# Side-chain replacements in a nanobody against a bacterial plug domain protein

The target was a bacterial TonB-dependent receptor plug domain-containing protein, and the sequence used may represent just one domain of it.

Target sequence: MITAEEIQSIQAATAFDAVQRLRPEFLRRGRVNVRDDTQALPVVYVDDVRYGGVDELKGIRASQVISIRYLNGADATTRYGTGHTGGALLVTTSASSTQGVESGPIRD

Starting nanobody: EVQLVESGGGLVQAGGSLRLSCVASGISLENSGLAWYRQPPGNERDWVATIKRDLTNYADSVKGRFTVSRDNAKNTLYLQMNSLEPEDTATYYCWDAAYRIWGQGTLVTVSS

Backbone model:
Amino acid sequence: MITAEEIQSIQAATAFDAVQRLRPEFLRRGRVNVRDDTQALPVVYVDDVRYGGVDELKGIRASQVISIRYLNGADATTRYGTGHTGGALLVTTSASSTQGVESGPIRD
Amino acid sequence: EVQLVESGGGLVQAGGSLRLSCVASGISLENSGLAWYRQPPGNERDWVATIKRDLTNYADSVKGRFTVSRDNAKNTLYLQMNSLEPEDTATYYCWDAAYRIWGQGTLVTVSS
């Protein structure tokens, strides 16, 4: 897991820069799961919403990132279903979906 | 209770257009991460598009043809689908990441 403190320590510009410099293995195409010879890259999720492939991390400002977590193909499949043999990258942002300050169990 | 309800699906000829709507109740969509997914008959659910605040992104297969948008006043997520192809035939679902809920789906059938 990449933390906000690690990202700040290297002054990364984007989530892609942070992953490339702190955990380059997360971007590596290859065999990470022995049951799948055709290794795909991880699928990117931002605050649990599918965002795209690893290149889309370039559009996510590092200053907004709380954490980046990797799930392997098995764990990503359990959480998100088929099509995640390359795993997943879970980006949590400071602009996440919390609206609890404005409202109770219903809007506002 | 929190609900998402899709509408706007139907039968359309290849090359045509449809606009899907996803109306939310019990939540505000303004700051939610929202997505459209589709499930072709007999296949897995595939990601189509995402919108969160100013961030939008699309699956490569729909980029340039589909546009996701949000109307905060109506609490509604839209998917504008242009230049439809038979391969776009699927049940389309909206997804709200804040509450981790799916809509019921709306069927889109694209005929040749």
């Amino acid at each position: 897991m990449i933390t906000a403190e690690e990202i700040q320590s290297i002054q990364a510009a984007t989530a892609f820069d942070a992953v490339q410099r702190l955990r380059p293995e997360f971007l590596r195409r290859g065999r990470v799961n022995v049951r799948d010879d055709t290794q795909a890259l991880p699928v990117v999720y931002v605050d649990d919403v599918r965002y795209g492939g690893v290149d889309e991390l370039k559009g996510i400002r590092a200053s907004q990132v709380i954490s980046i977590r990797y799930l392997n193909g098995a764990d990503a499949t359990t959480r998100y279903g088929t099509g995640h043999t390359g795993g997943a990258l879970l980006v949590t942002t400071s602009a996440s979906s919390t609206q609890g300050v404005e409202s109770g169990p219903i809007r506002d | 209770e929190v609900q998402l309800v899709e509408s706007g699906g139907g039968l359309v000829q290849a090359g045509g257009s449809l606009r899907l709507s996803c109306v939310a109740s019990g939540i505000s969509l303004e700051n939610s991460g929202l997505a459209w997914y589709r499930q072709p008959p007999g296949n897995e659910r595939d990601w189509v598009a995402t919108i969160k605040r100013d961030l939008t992104n699309y699956a490569d297969s729909v980029k340039g043809r589909f546009t996701v948008s949000r109307d905060n006043a109506k609490n509604t997520l839209y998917l504008q689908m242009n230049s439809l192809e038979p391969e776009d035939t699927a049940t389309y679902y909206c997804w709200d990441a804040a509450y981790r809920i799916w809509g019921q789906g709306t069927l889109v059938t694209v005929s040749s």

The target's site included strand residues Val46, Val49, Arg50, Tyr51, Gly52 and Thr93. Loops supplied Asp47, Asp48, Ile60, Arg61 and Thr82, and helical segments added Glu56, Gly59 and Gln64.

All structures and binding effects described here came from computational prediction, and none was measured at the bench. Residues are numbered sequentially along each chain, without an antibody numbering scheme. Every replacement was made in the nanobody, on the best design so far, called the baseline.

## Ala35Phe and Ala97Tyr

Ala35Phe in CDR1, the first of the three binding loops, and Ala97Tyr in CDR3 were together predicted to weaken binding. Both exchanged a methyl group for an aromatic side chain. Neither the starting nanobody nor this mutant could be placed reliably on the target, so contacts offered no explanation.

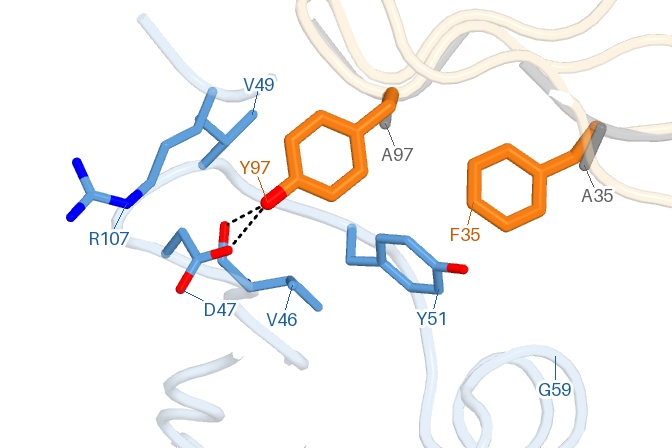
Ala35Phe and Ala97Tyr, with the old binder laid onto the new pose, showing old side chains in gray, new ones in orange and target residues, including Val46, Val49 and Tyr51, in blue. Throughout, dashed lines are the polar contacts of just the one model drawn; the text counts only contacts that most of the models share.

## Leu55Ile

Leu55Ile in CDR2 was predicted to weaken binding. It kept a hydrophobic side chain but moved the branch nearer the backbone. With no dependable pose before or after, the cause remained unclear.

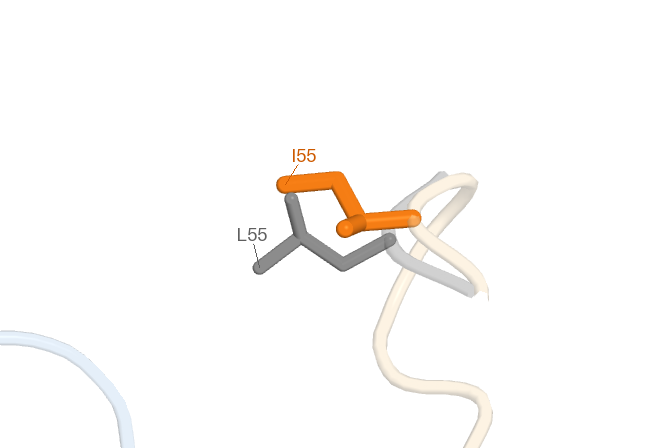
Leu55Ile, with the old binder laid onto the new pose and no target residue close enough to draw.

## Thr56Ile and Asn57Ser

The CDR2 pair Thr56Ile and Asn57Ser was predicted to strengthen binding and became the baseline. A well-defined pose emerged, in which Ile56 made a backbone hydrogen bond to the target's Tyr51, while Ser57 lay against that tyrosine and hydrogen-bonded to its backbone. Serine's short hydroxyl-bearing side chain may suit a close approach to the strand, although neither replacement was tested alone.

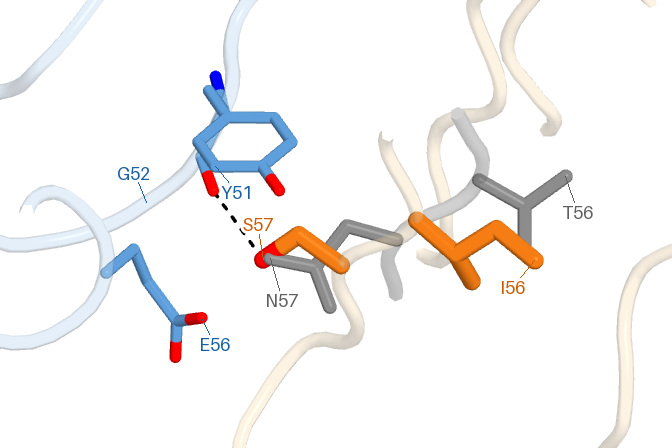
Thr56Ile and Asn57Ser with target Tyr51, Gly52 and Glu56.

## Arg53Lys and Arg100Leu

Combining Arg53Lys in CDR2 with Arg100Leu in CDR3 was predicted to weaken binding greatly. In the baseline, Arg53 only grazed the target's Thr93 and Ser94, whereas Arg100 formed a salt bridge with its Asp48. The mutant had no reliable pose. Leucine cannot pair with a carboxylate, making it the likelier, though unproven, cause.

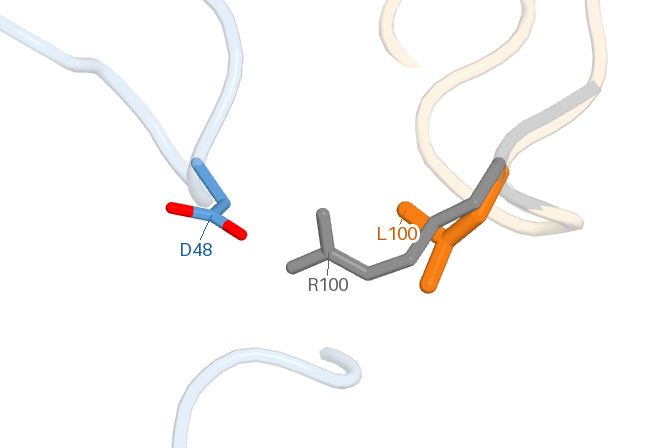
Arg100Leu near target Asp48, with the mutant laid onto the earlier pose.

## Arg53Gly and Arg100Lys

Arg53Gly with Arg100Lys was predicted to strengthen binding, and both were carried forward. Lys100 preserved the salt bridge to the target's Asp48, while Gly53 made no lasting contact. Shedding a bulky, little-used arginine may have eased the CDR2 turn, or lysine may have fitted better; the contacts did not settle which.

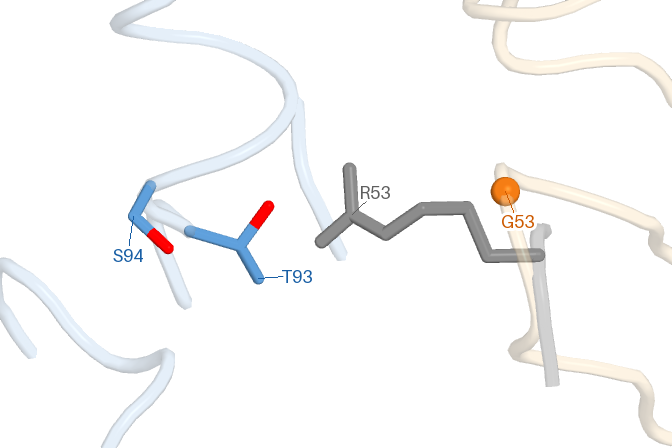
Arg53Gly with target Thr93 and Ser94.

## Leu55Arg and Ser57Asn

The mutant carrying Leu55Arg and Ser57Asn in CDR2 was predicted to bind far more weakly. Leu55 had rested against the target's Tyr51 and Ile60, and Ser57 had touched its Tyr51 and Glu56 while bonding to the Tyr51 backbone. The pose became uncertain, perhaps from placing charge on a hydrophobic patch, enlarging residue 57, or both.

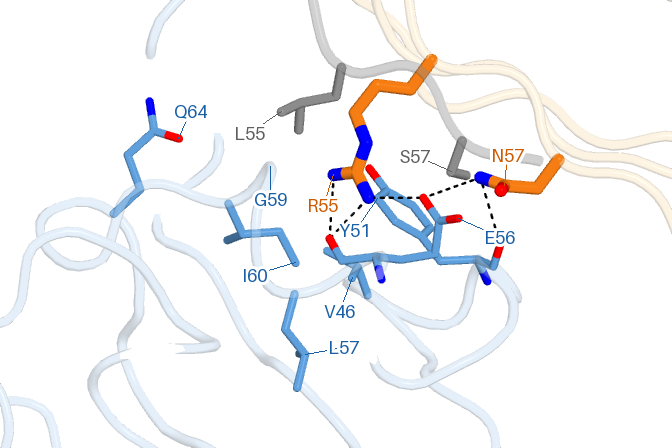
Leu55Arg and Ser57Asn among target residues including Tyr51, Glu56 and Ile60.

## Gly33Leu and Ser57Met

Gly33Leu in CDR1 and Ser57Met in CDR2 were predicted to weaken binding sharply. Gly33 had just reached the target's Val49, and Ser57 had hydrogen-bonded to its Tyr51 backbone. No trustworthy pose remained. Both replacements added bulk where room may have been scarce, and methionine also lacked serine's hydroxyl.

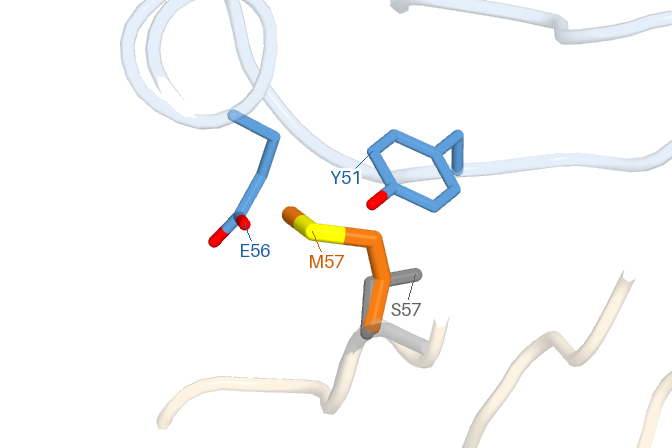
Ser57Met near target Tyr51 and Glu56, with the mutant laid onto the earlier pose.

## Asp54Asn and Ile56Ser

With Asp54Asn and Ile56Ser in CDR2, predicted binding weakened greatly. Asp54 had formed a salt bridge with the target's Arg61, and Ile56 a backbone hydrogen bond to its Tyr51. The mutant could not be positioned with confidence. Asparagine retains aspartate's shape without its charge, so the missing ion pair was a plausible cause, though Ser56 may have contributed.

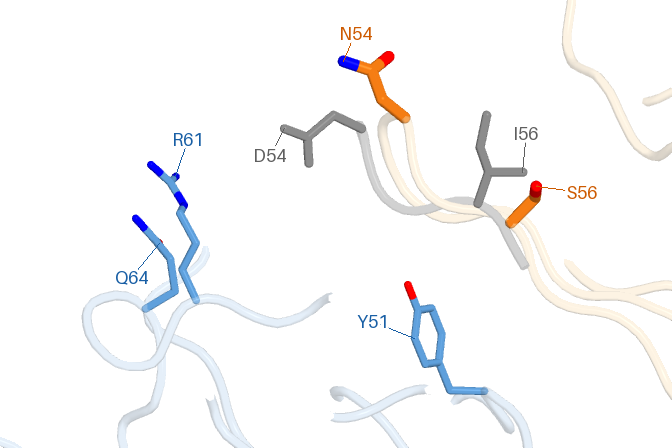
Asp54Asn and Ile56Ser with target Tyr51, Arg61 and Gln64.

## Lys52His

Lys52His in CDR2 was predicted to strengthen binding and joined the baseline. Lysine had formed a salt bridge with the target's Asp47. Histidine hydrogen-bonded to that aspartate instead and nestled against it and the target's Val46 and Val49. A compact ring with polar nitrogens probably served this mixed polar and hydrophobic surface better than a flexible charged chain.

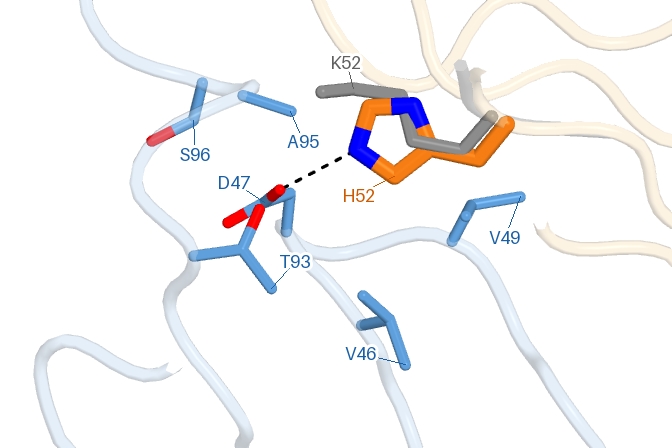
Lys52His among target residues including Val46, Asp47 and Val49.

## Ser57Gly

On its own, Ser57Gly was predicted to weaken binding greatly. The hydrogen bond to the target's Tyr51 backbone disappeared, leaving only a glancing contact with that residue. The nanobody shifted, and its Leu55 gained contact with the target's Val46. This single replacement suggested that the serine side chain helped hold CDR2 in register.

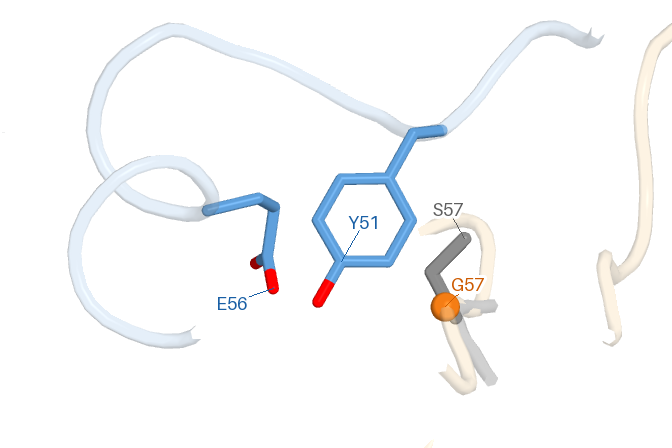
Ser57Gly with target Tyr51 and Glu56.

## Leu55Arg and Ala98Gly

Pairing Leu55Arg in CDR2 with Ala98Gly in CDR3 gave much weaker predicted binding. Arg55 traded leucine's contacts with the target's Tyr51 and Ile60 for a salt bridge to its Glu56 and contact with Gly59. The pose moved, and the nanobody's His52 lost its hold on target Val46 and Asp47. Residue 98 had no persistent contact in either form, so suspicion fell on arginine, although glycine could have loosened CDR3.

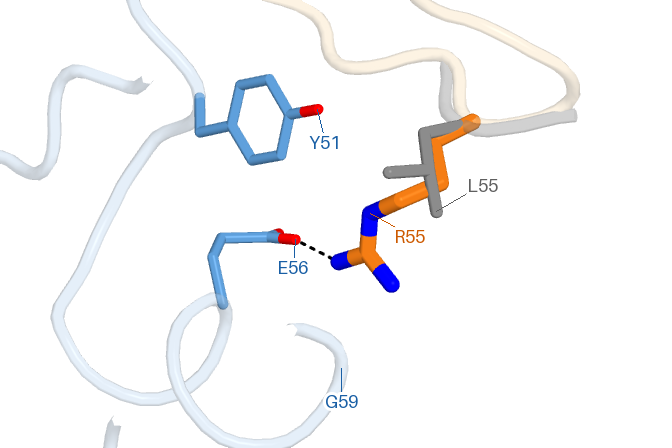
Leu55Arg near target Tyr51, Glu56 and Gly59, with the old binder laid onto the new pose.

## Lys100His

In CDR3, Lys100His was predicted to weaken binding. The salt bridge with the target's Asp48 gave way to a faint contact. Histidine is shorter than lysine and mostly uncharged at neutral pH, which likely made it a poorer partner.

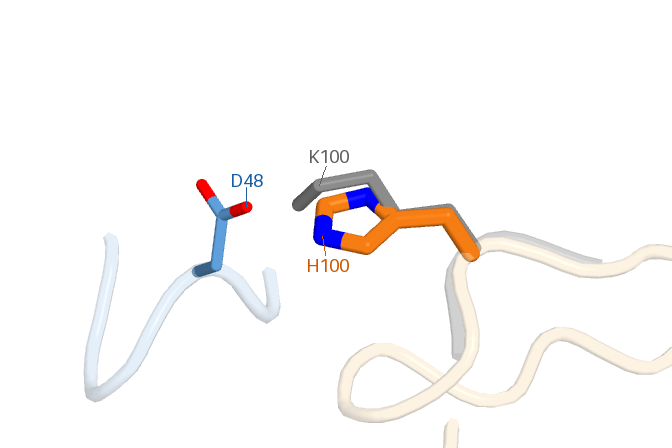
Lys100His with target Asp48.

## Gly33His and Thr50Met

Gly33His in CDR1 plus Thr50Met in CDR2 was predicted to weaken binding severely. Thr50 had lain against the target's Val49 and Arg50 and hydrogen-bonded to the Arg50 backbone, with Gly33 skimming the same valine. The mutant lacked a settled pose. Either losing the hydroxyl or crowding the strand could have been responsible.

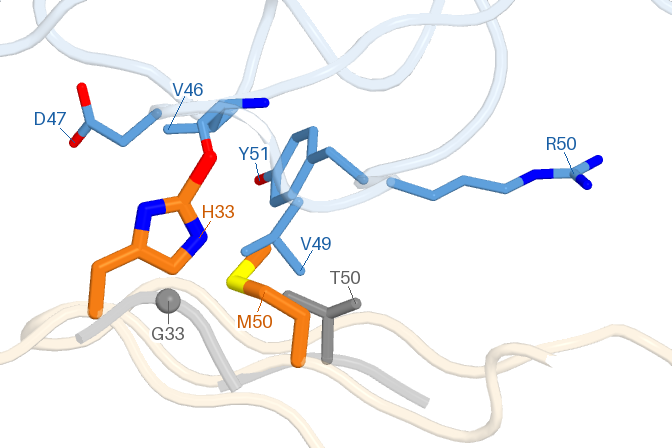
Gly33His and Thr50Met among target residues including Val49, Arg50 and Tyr51.

## Thr50Asp and Ala97Trp

For Thr50Asp in CDR2 and Ala97Trp in CDR3, the prediction was far weaker binding. Both original residues had sat against the target's Val49, and no reliable pose survived their replacement. Aspartate lacks threonine's methyl group and hydrogen-bond donor, while tryptophan may have overfilled alanine's space. Their effects could not be separated.

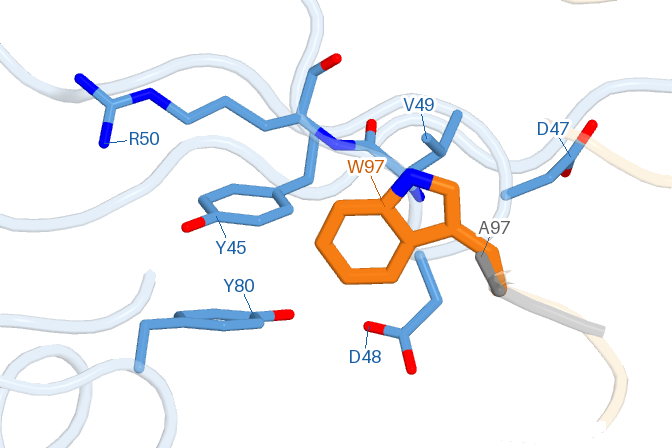
Ala97Trp near target residues including Asp48, Val49 and Arg50, with the mutant laid onto the earlier pose.

## Trp95Ser

Trp95Ser in CDR3 was predicted to weaken binding. Tryptophan had only brushed the target's Val49, and serine made no consistent contact. So small a loss explained little; the large ring may instead have supported the nanobody's own loops.

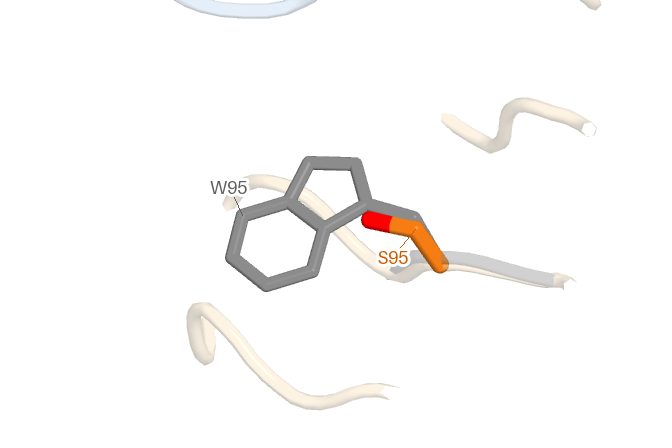
Trp95Ser, with the old binder laid onto the new pose and no target residue close enough to draw.

## Ser57Phe

Ser57Phe in CDR2 was predicted to weaken binding greatly. The ring lay against the target's Tyr51 and Glu56 but gave up serine's bond to the Tyr51 backbone. In the shifted pose, the nanobody's Glu44 engaged target Thr82, and its His52 left target Val46 and the Asp47 hydrogen bond to bond with Tyr51. Its Asp54 also lost the salt bridge to target Arg61. Accommodating the ring apparently displaced other CDR2 contacts.

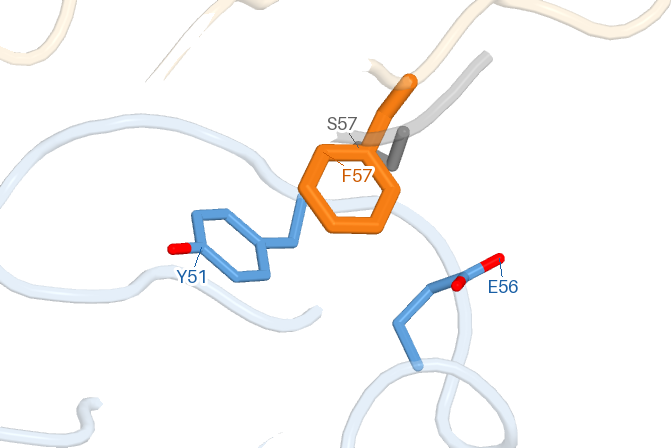
Ser57Phe with target Tyr51 and Glu56.

## Ile56Val and Ser57Phe

Together, Ile56Val and Ser57Phe were predicted to weaken binding by a wide margin. Ile56 touched the target's Tyr51 only lightly in this baseline, and Val56 made no regular contact. Phe57 again met target Tyr51 and Glu56 in a shifted pose. The nanobody's His52 moved onto Tyr51, its Glu44 lay against target Thr82, and the same His52 and Asp54 interactions were lost. Trimming the neighbour evidently did not rescue phenylalanine.

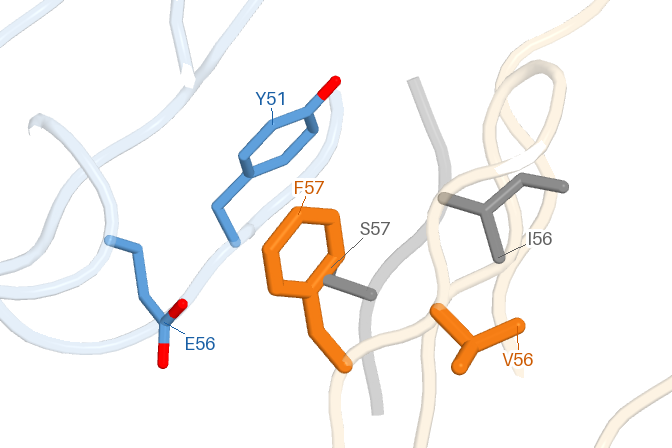
Ile56Val and Ser57Phe with target Tyr51 and Glu56.

## Leu55Trp

Leu55Trp in CDR2 was predicted to weaken binding. Tryptophan kept leucine's contacts with the target's Tyr51 and Ile60, reached its Val46, Gln64 and Thr93, and hydrogen-bonded to its Gly59 backbone. The nanobody's Asn31 also engaged target Gln99. However, the salt bridge from Asp54 to the target's Arg61 disappeared, a loss that may have outweighed the broader contact.

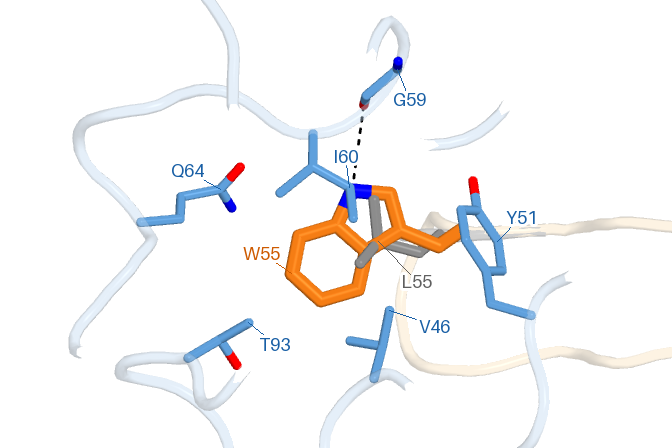
Leu55Trp with target Val46, Tyr51, Gly59, Ile60, Gln64 and Thr93.

## The design with Lys52His, Arg53Gly, Thr56Ile, Asn57Ser and Arg100Lys

The best design carried these five replacements. It had a confidently modelled interface and was predicted to bind far more strongly than the starting nanobody.

Final sequence: EVQLVESGGGLVQAGGSLRLSCVASGISLENSGLAWYRQPPGNERDWVATIHGDLISYADSVKGRFTVSRDNAKNTLYLQMNSLEPEDTATYYCWDAAYKIWGQGTLVTVSS

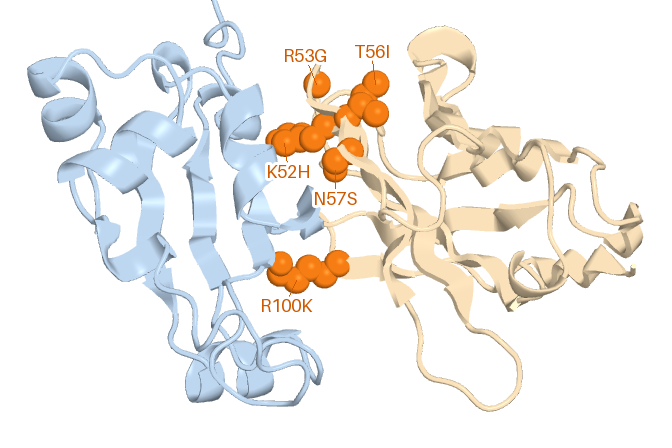
The final complex, with the target in pale blue, the nanobody in pale orange and side chains that differ from the start as orange spheres.

## What the predictions favored

The predictions favored a CDR2 fitted closely to the target's stretch from Val46 to Tyr51. Small hydroxyl side chains, Thr50 and Ser57, bonded to the target's backbone at Arg50 and Tyr51, with the clearest evidence for serine. His52 combined a hydrogen bond to target Asp47 with contact on the nearby valines, and Leu55 offered a medium-sized hydrophobic group to target Tyr51 and Ile60.

Around this core, the favored charges were an acid at nanobody position 54 for target Arg61 and a long basic side chain at 100 for target Asp48. Small Ala97 rested on target Val49. In the framework, Trp47 covered target Arg50 to Gly52, Lys63 paired with target Glu56, and Glu44 hydrogen-bonded to target Thr82, though these positions were never varied.

The predictions argued against glycine or bulky residues at nanobody position 57, tryptophan at 55, losing the charge at 100 and shrinking Trp95 to serine. Paired replacements also cautioned against arginine at 55, neutralizing 54, removing the hydroxyl at 50 and enlarging 33 or 97. New contacts were not favored when they came at the expense of the CDR2 network.